# Substitutions in a minibinder against a Bacillaceae DNA protection protein

The binder covers a helical surface of the DNA starvation/stationary phase protection protein from Bacillaceae, where acidic side chains mingle with hydrophobic ones. All structures and binding outcomes here are computed predictions, not measurements.

Target sequence: MRGDVLVSNQLHTFLNQQVANFAVLTEKLHHFHYYVNGTSFFTLHNELREEFKYSFERVDDFSERLLMVGGKPITSLKEYLEHTTLVENQKEFKDAQSMLETVIKDYTQLVSELKTGIELADAANDPVSEDFFIGIITYFEDRIWQFKSFLGK

Starting minibinder sequence: MSLEDFQAEAKRIRRAQRRLLYIPDLELLVRDAERLRRRFSRYMPRLRAFARDVGGEDGEKARAAYEMIRYFYLNFANYVERLRYRLANQ

The predicted pose of the binder on its target:
Amino acid sequence: MRGDVLVSNQLHTFLNQQVANFAVLTEKLHHFHYYVNGTSFFTLHNELREEFKYSFERVDDFSERLLMVGGKPITSLKEYLEHTTLVENQKEFKDAQSMLETVIKDYTQLVSELKTGIELADAANDPVSEDFFIGIITYFEDRIWQFKSFLGK
Amino acid sequence: MSLEDFQAEAKRIRRAQRRLLYIPDLELLVRDAERLRRRFSRYMPRLRAFARDVGGEDGEKARAAYEMIRYFYLNFANYVERLRYRLANQ
Repeated sequence: MRGDVLVSNQLHTFLNQQVANFAVLTEKLHHFHYYVNGTSFFTLHNELREEFKYSFERVDDFSERLLMVGGKPITSLKEYLEHTTLVENQKEFKDAQSMLETVIKDYTQLVSELKTGIELADAANDPVSEDFFIGIITYFEDRIWQFKSFLGK
Repeated sequence: MSLEDFQAEAKRIRRAQRRLLYIPDLELLVRDAERLRRRFSRYMPRLRAFARDVGGEDGEKARAAYEMIRYFYLNFANYVERLRYRLANQ
């Protein structure tokens, strides 16, 4: 198999993994948005709305990028669950802090995966995908810092 | 500088940009990111001038590269500003 075909297949697989990840993340953030409570309700309810909106828009971005580079995006809930590297939410959370710790954990995991994706995009000579991943890393690192600051960490 | 020289410098800048993502210390990260932003900012007008002044296939490639890399530079400049903000509020 030619090296450029192998690298393209790896990038396509990675892009679909992220389609699945952001689809699943969107539902995890919906869960937090609907069920968050406590003295910071108004702030967190609004911030978590912004987070699931951001995540949902990335599903489209990853799917369209995959089409642009010659791949085929997954589009079913079954495929999302099969391809995601995220763990779905437990049924109940103790408090807002435990929800935000899960958000921080998931965002941190996705930052690590996107760094690997940058290496795949570089190997595929795809600087547009590389820049796309860097933008998401930039956003998540800011939000991780903000959520940690909110928690006093 | 030739087209090949511009292409090599762009690759070096982008590689340095990727390396920033692995710097865990925020003060060091901001220092290195600001240094790279200055290097990137000096590169941009030189590429623009080359793309404007050179004809033929090399000129066409340089113009296409300039448009793409200009977008990358703007995104990187925003990233540096987000880092500065984070450091200032630490």

The 90-residue binder meets this surface with helices 1 and 3. Every residue named above position 100 is the target's, and the others are the binder's. Each mutant is made from, and compared with, the best design so far, called the working design.

## p.Tyr22Asn

Tyr22, in helix 1, rests against target Lys115. Is p.Tyr22Asn tolerated without loss of predicted affinity?

No, predicted affinity falls sharply, and no reliable complex emerges. Asparagine is probably too short and polar to replace an aromatic ring lying along the lysine's hydrocarbon stem.

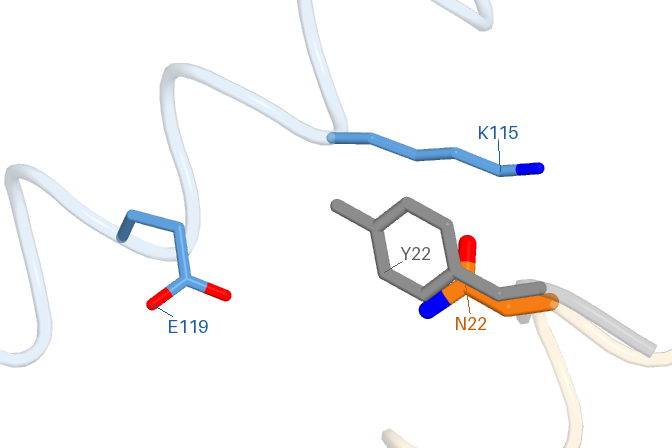
The p.Tyr22Asn site near Lys115 and Glu119, with the old side chain gray, the new one orange and target residues blue. Only one of the repeated predictions is pictured each time, with dashes for its possible hydrogen bonds; the text goes by what most predictions agree on, which may be fewer bonds.

## p.Phe72Ile and p.Asn78Lys

In helix 3, Phe72 touches target Pro127, Val128 and Asp131, while Asn78 has no lasting partner. Does a mutant with p.Phe72Ile and p.Asn78Lys retain less predicted affinity than the working design?

Yes, it is expected to retain less. Ile72 reaches only Asp131, and Lys78 stays clear of the target. Reduced packing may contribute, but the effects of the two substitutions cannot be separated.

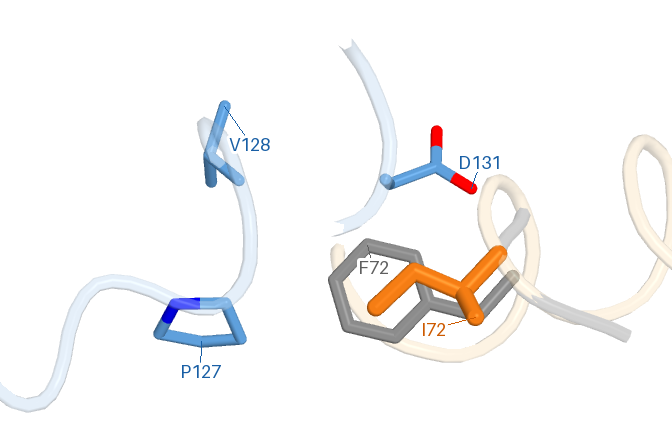
The p.Phe72Ile site with target Pro127, Val128 and Asp131.

## p.Tyr79Glu

Tyr79, in helix 3, lies against target Thr138. For someone deciding whether to order p.Tyr79Glu, is it predicted to bind better or worse?

Much worse, with no dependable placement on the target. This design may rely on the ring's packing, or be unable to absorb a negative charge near an acidic surface.

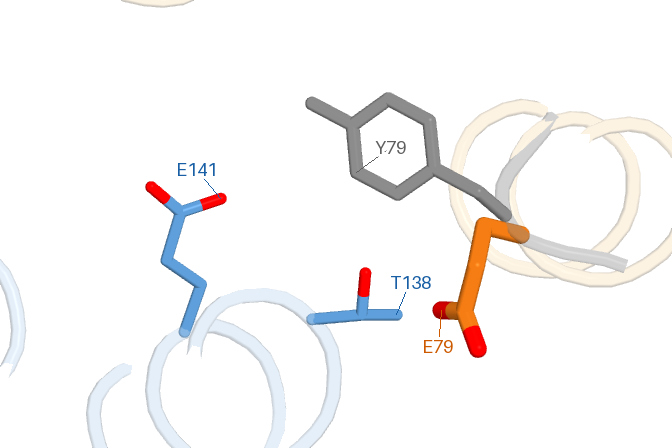
The p.Tyr79Glu mutant laid onto the earlier design's pose, with target Thr138 and Glu141.

## p.Phe72Met and p.Arg82Ile

Phe72 covers target Pro127, Val128 and Asp131, and Arg82, further along helix 3, packs and forms a salt bridge with Asp142. Would you agree that p.Phe72Met with p.Arg82Ile makes a better predicted binder?

No, modelled binding is far worse and the pose is uncertain. Isoleucine cannot pair with a carboxylate, and methionine lacks the flat ring, so either change could be responsible.

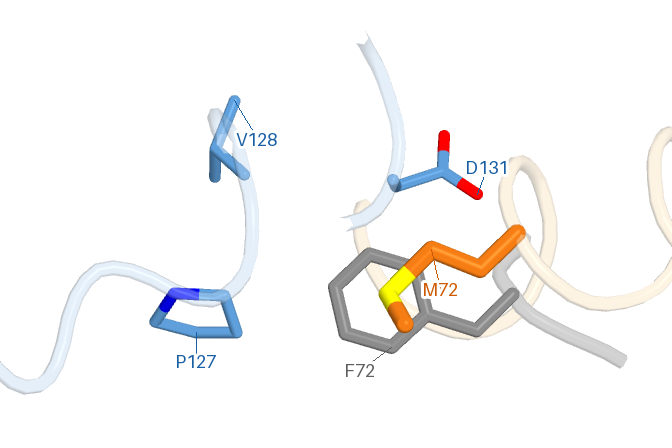
The p.Phe72Met site with target Pro127, Val128 and Asp131.

## p.Leu21Phe

Leu21, in helix 1, packs against target Ile137, and its backbone hydrogen-bonds to Lys115. Can you tell me whether p.Leu21Phe compromises predicted binding?

It does, severely, and the model finds no convincing arrangement. Phenylalanine is also hydrophobic, so its larger, rigid shape is the likelier problem.

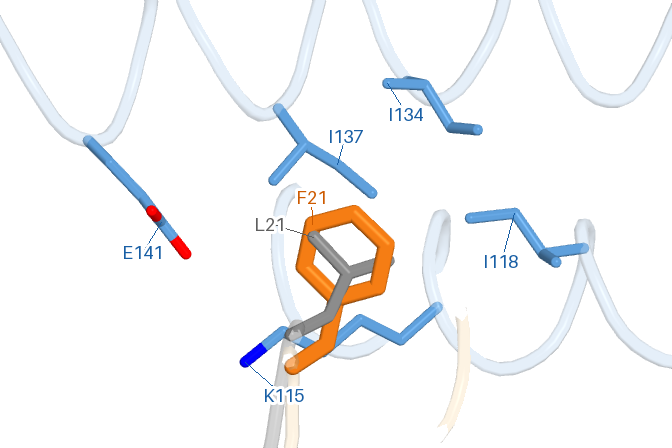
The p.Leu21Phe site with target Lys115, Ile118, Ile134, Ile137 and Glu141.

## p.Leu21Tyr

Is p.Leu21Tyr, at the same contact with target Ile137 and Lys115, tolerated without loss of predicted affinity?

No, the computed loss is large, again without a trustworthy pose. Both aromatic mutants suggest that this space fits leucine better than a ring.

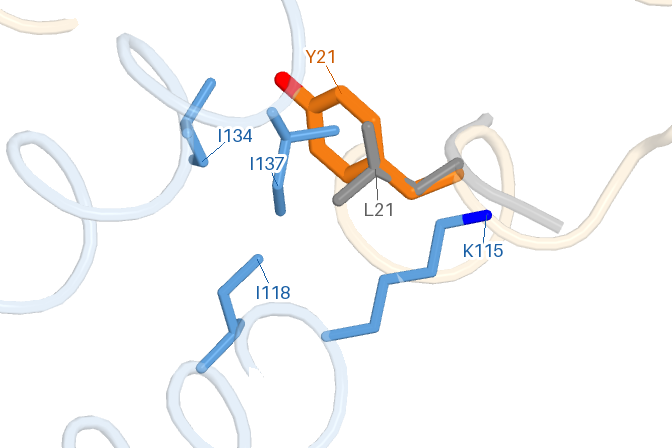
The p.Leu21Tyr site with target Lys115, Ile118, Ile134 and Ile137.

## p.Arg18Val and p.Phe72Ile

Arg18, in helix 1, packs against target Ile118 and Glu130 and forms salt bridges with Asp122 and Glu130. Phe72 meets Pro127, Val128 and Asp131. Does combining p.Arg18Val and p.Phe72Ile leave less predicted affinity?

No, the mutant is predicted to hold more, and it becomes the working design. Val18 touches Ile118, and Ile72 touches Asp131. Binder Lys11 now pairs with Asp122 and Arg14 settles against Asp131 and Ile134, although Asn75 loses its hydrogen bond to Asp131. Valine may suit the hydrophobic Ile118 while lysine takes over a charge pairing. Ile72 also appeared in a weaker mutant, but neither substitution is tested alone, so the credit goes to the pair.

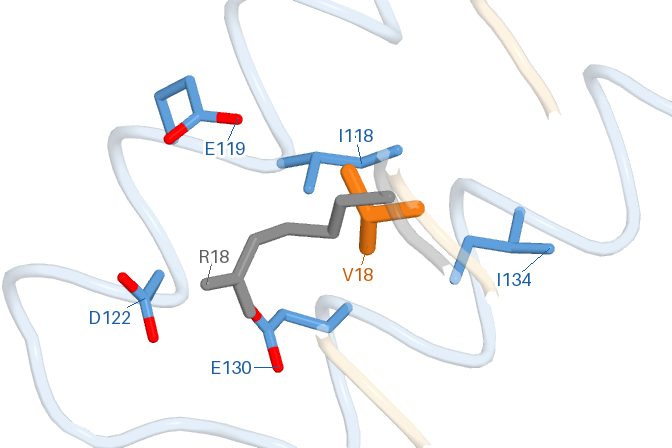
The p.Arg18Val site with target Ile118, Glu119, Asp122, Glu130 and Ile134.

## p.Ile72Thr and p.Arg82His

Ile72 contacts target Asp131, and Arg82 pairs with Asp142. Before ordering p.Ile72Thr with p.Arg82His, should one expect better or worse binding?

Worse, as predicted binding drops. Thr72 still touches Asp131, but His82 meets Asp142 without a salt bridge, and Arg14 loses its packing on Asp131 and Ile134. Short, mostly neutral histidine is plausibly a poor stand-in for arginine, though threonine may share the blame.

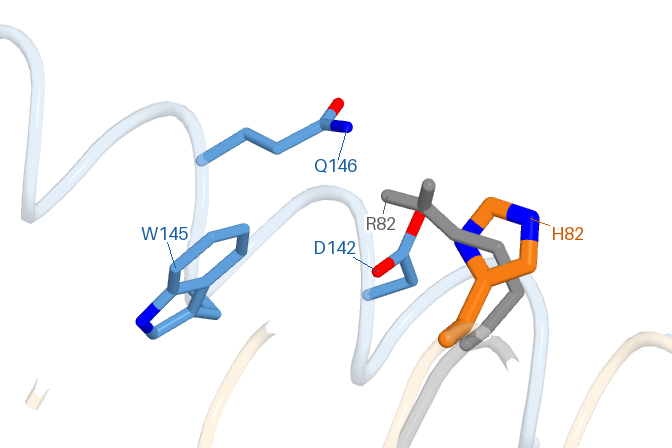
The p.Arg82His site with target Asp142, Trp145 and Gln146.

## p.Leu26Pro

Leu26, in helix 2, makes no persistent contact with the target. Is it fair to claim that p.Leu26Pro gives a better predicted binder?

No, it is modelled as a worse one. Pro26 does not engage the target either, so contacts offer no explanation. Proline may disturb the helix or the binder's internal packing.

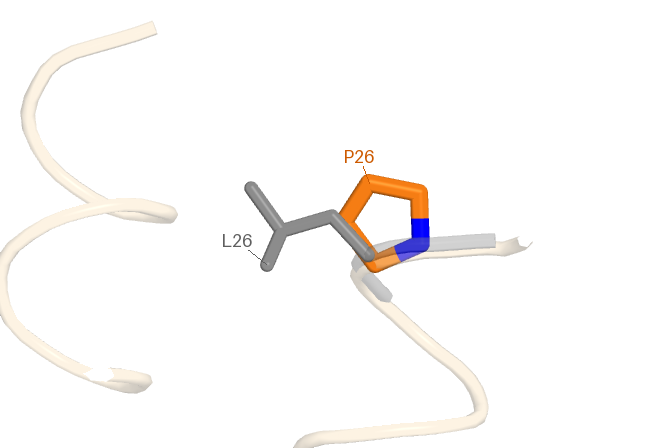
The p.Leu26Pro site, with no target residue near enough to be drawn.

## p.Gln17Asp

Gln17, in helix 1, only grazes target Ile134. Does p.Gln17Asp compromise predicted binding?

Yes, heavily, and no credible complex forms. The likely cause is repulsion between the new carboxylate and target Glu130 and Asp131 nearby.

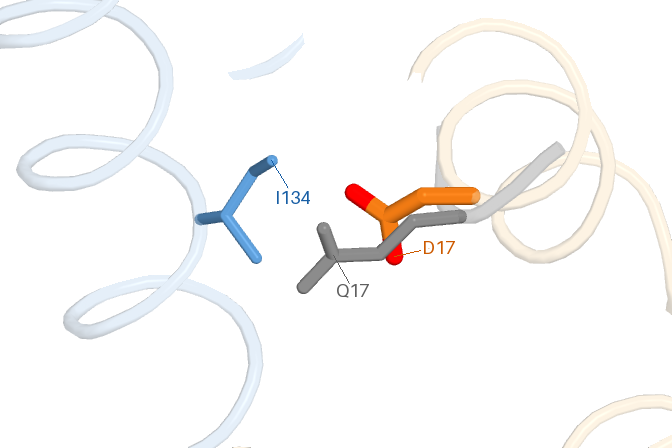
The p.Gln17Asp mutant laid onto the earlier design's pose, with target Ile134.

## p.Asn89Ile

Asn89, at the end of helix 3, leans on target Trp145. Is p.Asn89Ile tolerated without loss of predicted affinity?

Yes, predicted affinity is about unchanged, and the working design keeps Asn89. Ile89 also rests on Trp145, while Arg14 loses its packing on Asp131 and Ile134. This position seems to accept either polar or hydrophobic contact.

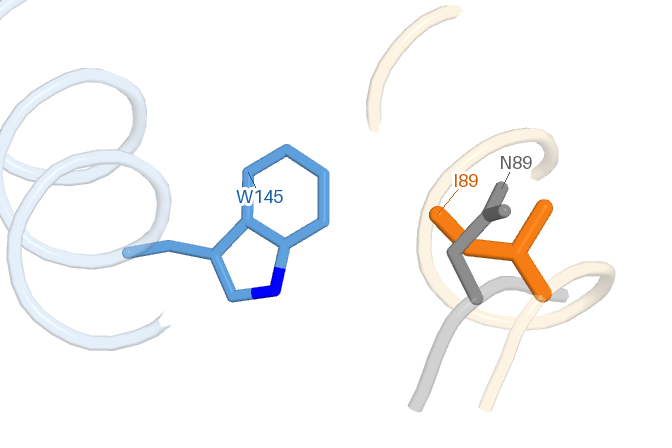
The p.Asn89Ile site with target Trp145.

## p.Val18Asn

Val18 sits against target Ile118. Does the p.Val18Asn mutant retain less predicted affinity?

Yes, far less by the prediction, and its placement is unreliable. Asparagine probably offers Ile118 neither valine's hydrophobic surface nor arginine's long stem, and it cannot form arginine's salt bridges.

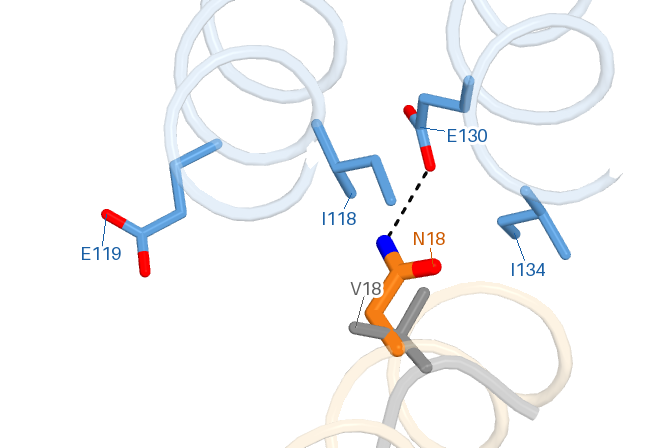
The p.Val18Asn site with target Ile118, Glu119, Glu130 and Ile134.

## p.Gln17Arg

Gln17 brushes target Ile134. If p.Gln17Arg were up for ordering, would it be expected to bind better or worse?

Better: predicted binding improves, and this becomes the working design. Arg17 forms salt bridges with Glu130 and Asp131 and lies along Ile134. Binder Arg14 trades its Asp131 contacts for packing on Pro127, Met68 reaches Val128, and Asn75 regains its hydrogen bond, while Lys11 releases Asp122. A long, positive side chain appears to suit both the hydrophobic residue and the acids beside it, consistent with aspartate's poor showing.

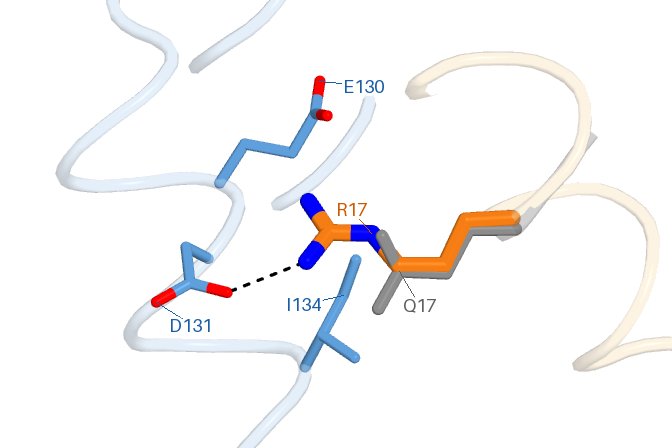
The p.Gln17Arg site with target Glu130, Asp131 and Ile134.

## p.Arg17Lys

Arg17 engages target Glu130, Asp131 and Ile134. Do you agree that p.Arg17Lys makes a better predicted binder?

No, it is computed to bind far worse. Lys17 keeps Asp131 and Ile134 but misses Glu130. Binder Arg15 also loses its contacts with Asp122 and Glu130, and Asn75 its hydrogen bond to Asp131. Charge alone seems insufficient, and arginine's broad guanidinium group may help organize the surrounding contacts.

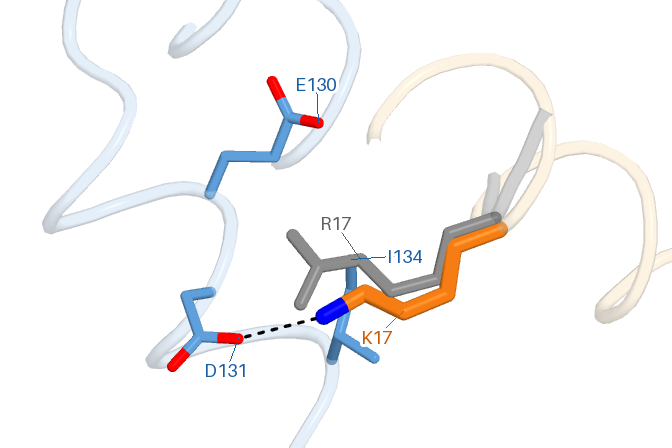
The p.Arg17Lys site with target Glu130, Asp131 and Ile134.

## p.Tyr79Glu

Tyr79 still lies against target Thr138. Can you tell me whether p.Tyr79Glu compromises predicted binding in the present working design?

It does not; it strengthens predicted binding and is carried forward. Glu79 keeps the Thr138 contact. Binder Lys11 pairs with Asp122 again, Ile72 reaches Pro127, and Asn75 packs on Asp131, although Arg17 gives up Glu130. The same substitution fared very badly in the starting design. The intervening changes may anchor the binder well enough to accommodate it, but the contacts do not fully explain the reversal.

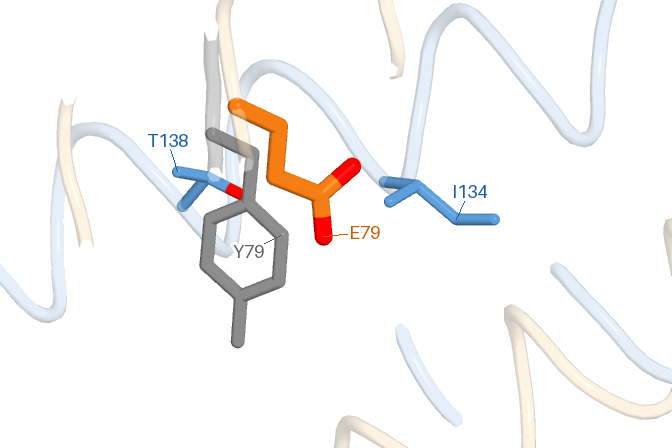
The p.Tyr79Glu site with target Ile134 and Thr138.

## The resulting design

The best design carries p.Gln17Arg, p.Arg18Val, p.Phe72Ile and p.Tyr79Glu. It is predicted to bind far better than the starting design, with a confidently modelled interface.

Final sequence: MSLEDFQAEAKRIRRARVRLLYIPDLELLVRDAERLRRRFSRYMPRLRAFARDVGGEDGEKARAAYEMIRYIYLNFANEVERLRYRLANQ

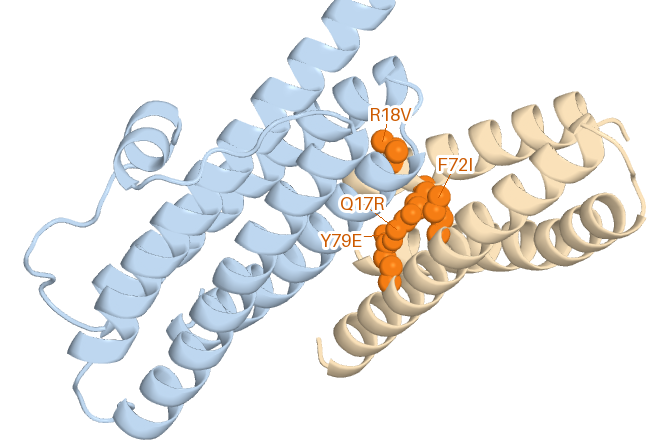
The whole final complex, with the target pale blue, the binder pale orange and side chains that differ from the start as orange spheres.

## What does this target want from a binder?

The predictions favor positive side chains around a compact hydrophobic center. On helix 1, Lys11, Arg14, Arg15 and Arg17 together pair with target Glu119, Asp122, Glu130 and Asp131, and position 17 prefers arginine specifically. Val18 and Leu21 cover target Ile118, Ile134 and Ile137, while Tyr22 lies against Lys115.

On helix 3, Met68 and Ile72 cover the patch around target Pro127, Asn75 hydrogen-bonds to Asp131, and Arg82 and Arg86 pair with Asp142. Arg82 looks worth keeping, though it is never changed alone. Arg86 and Asn89 meet Trp145, where isoleucine at 89 does about as well.

The predictions argue against aspartate or lysine at 17, asparagine at 18 or 22, aromatic rings at 21 and proline at 26. They favor glutamate at 79 only once the substitutions at 17, 18 and 72 are in place, so a substitution rejected in one design can deserve another try in the next.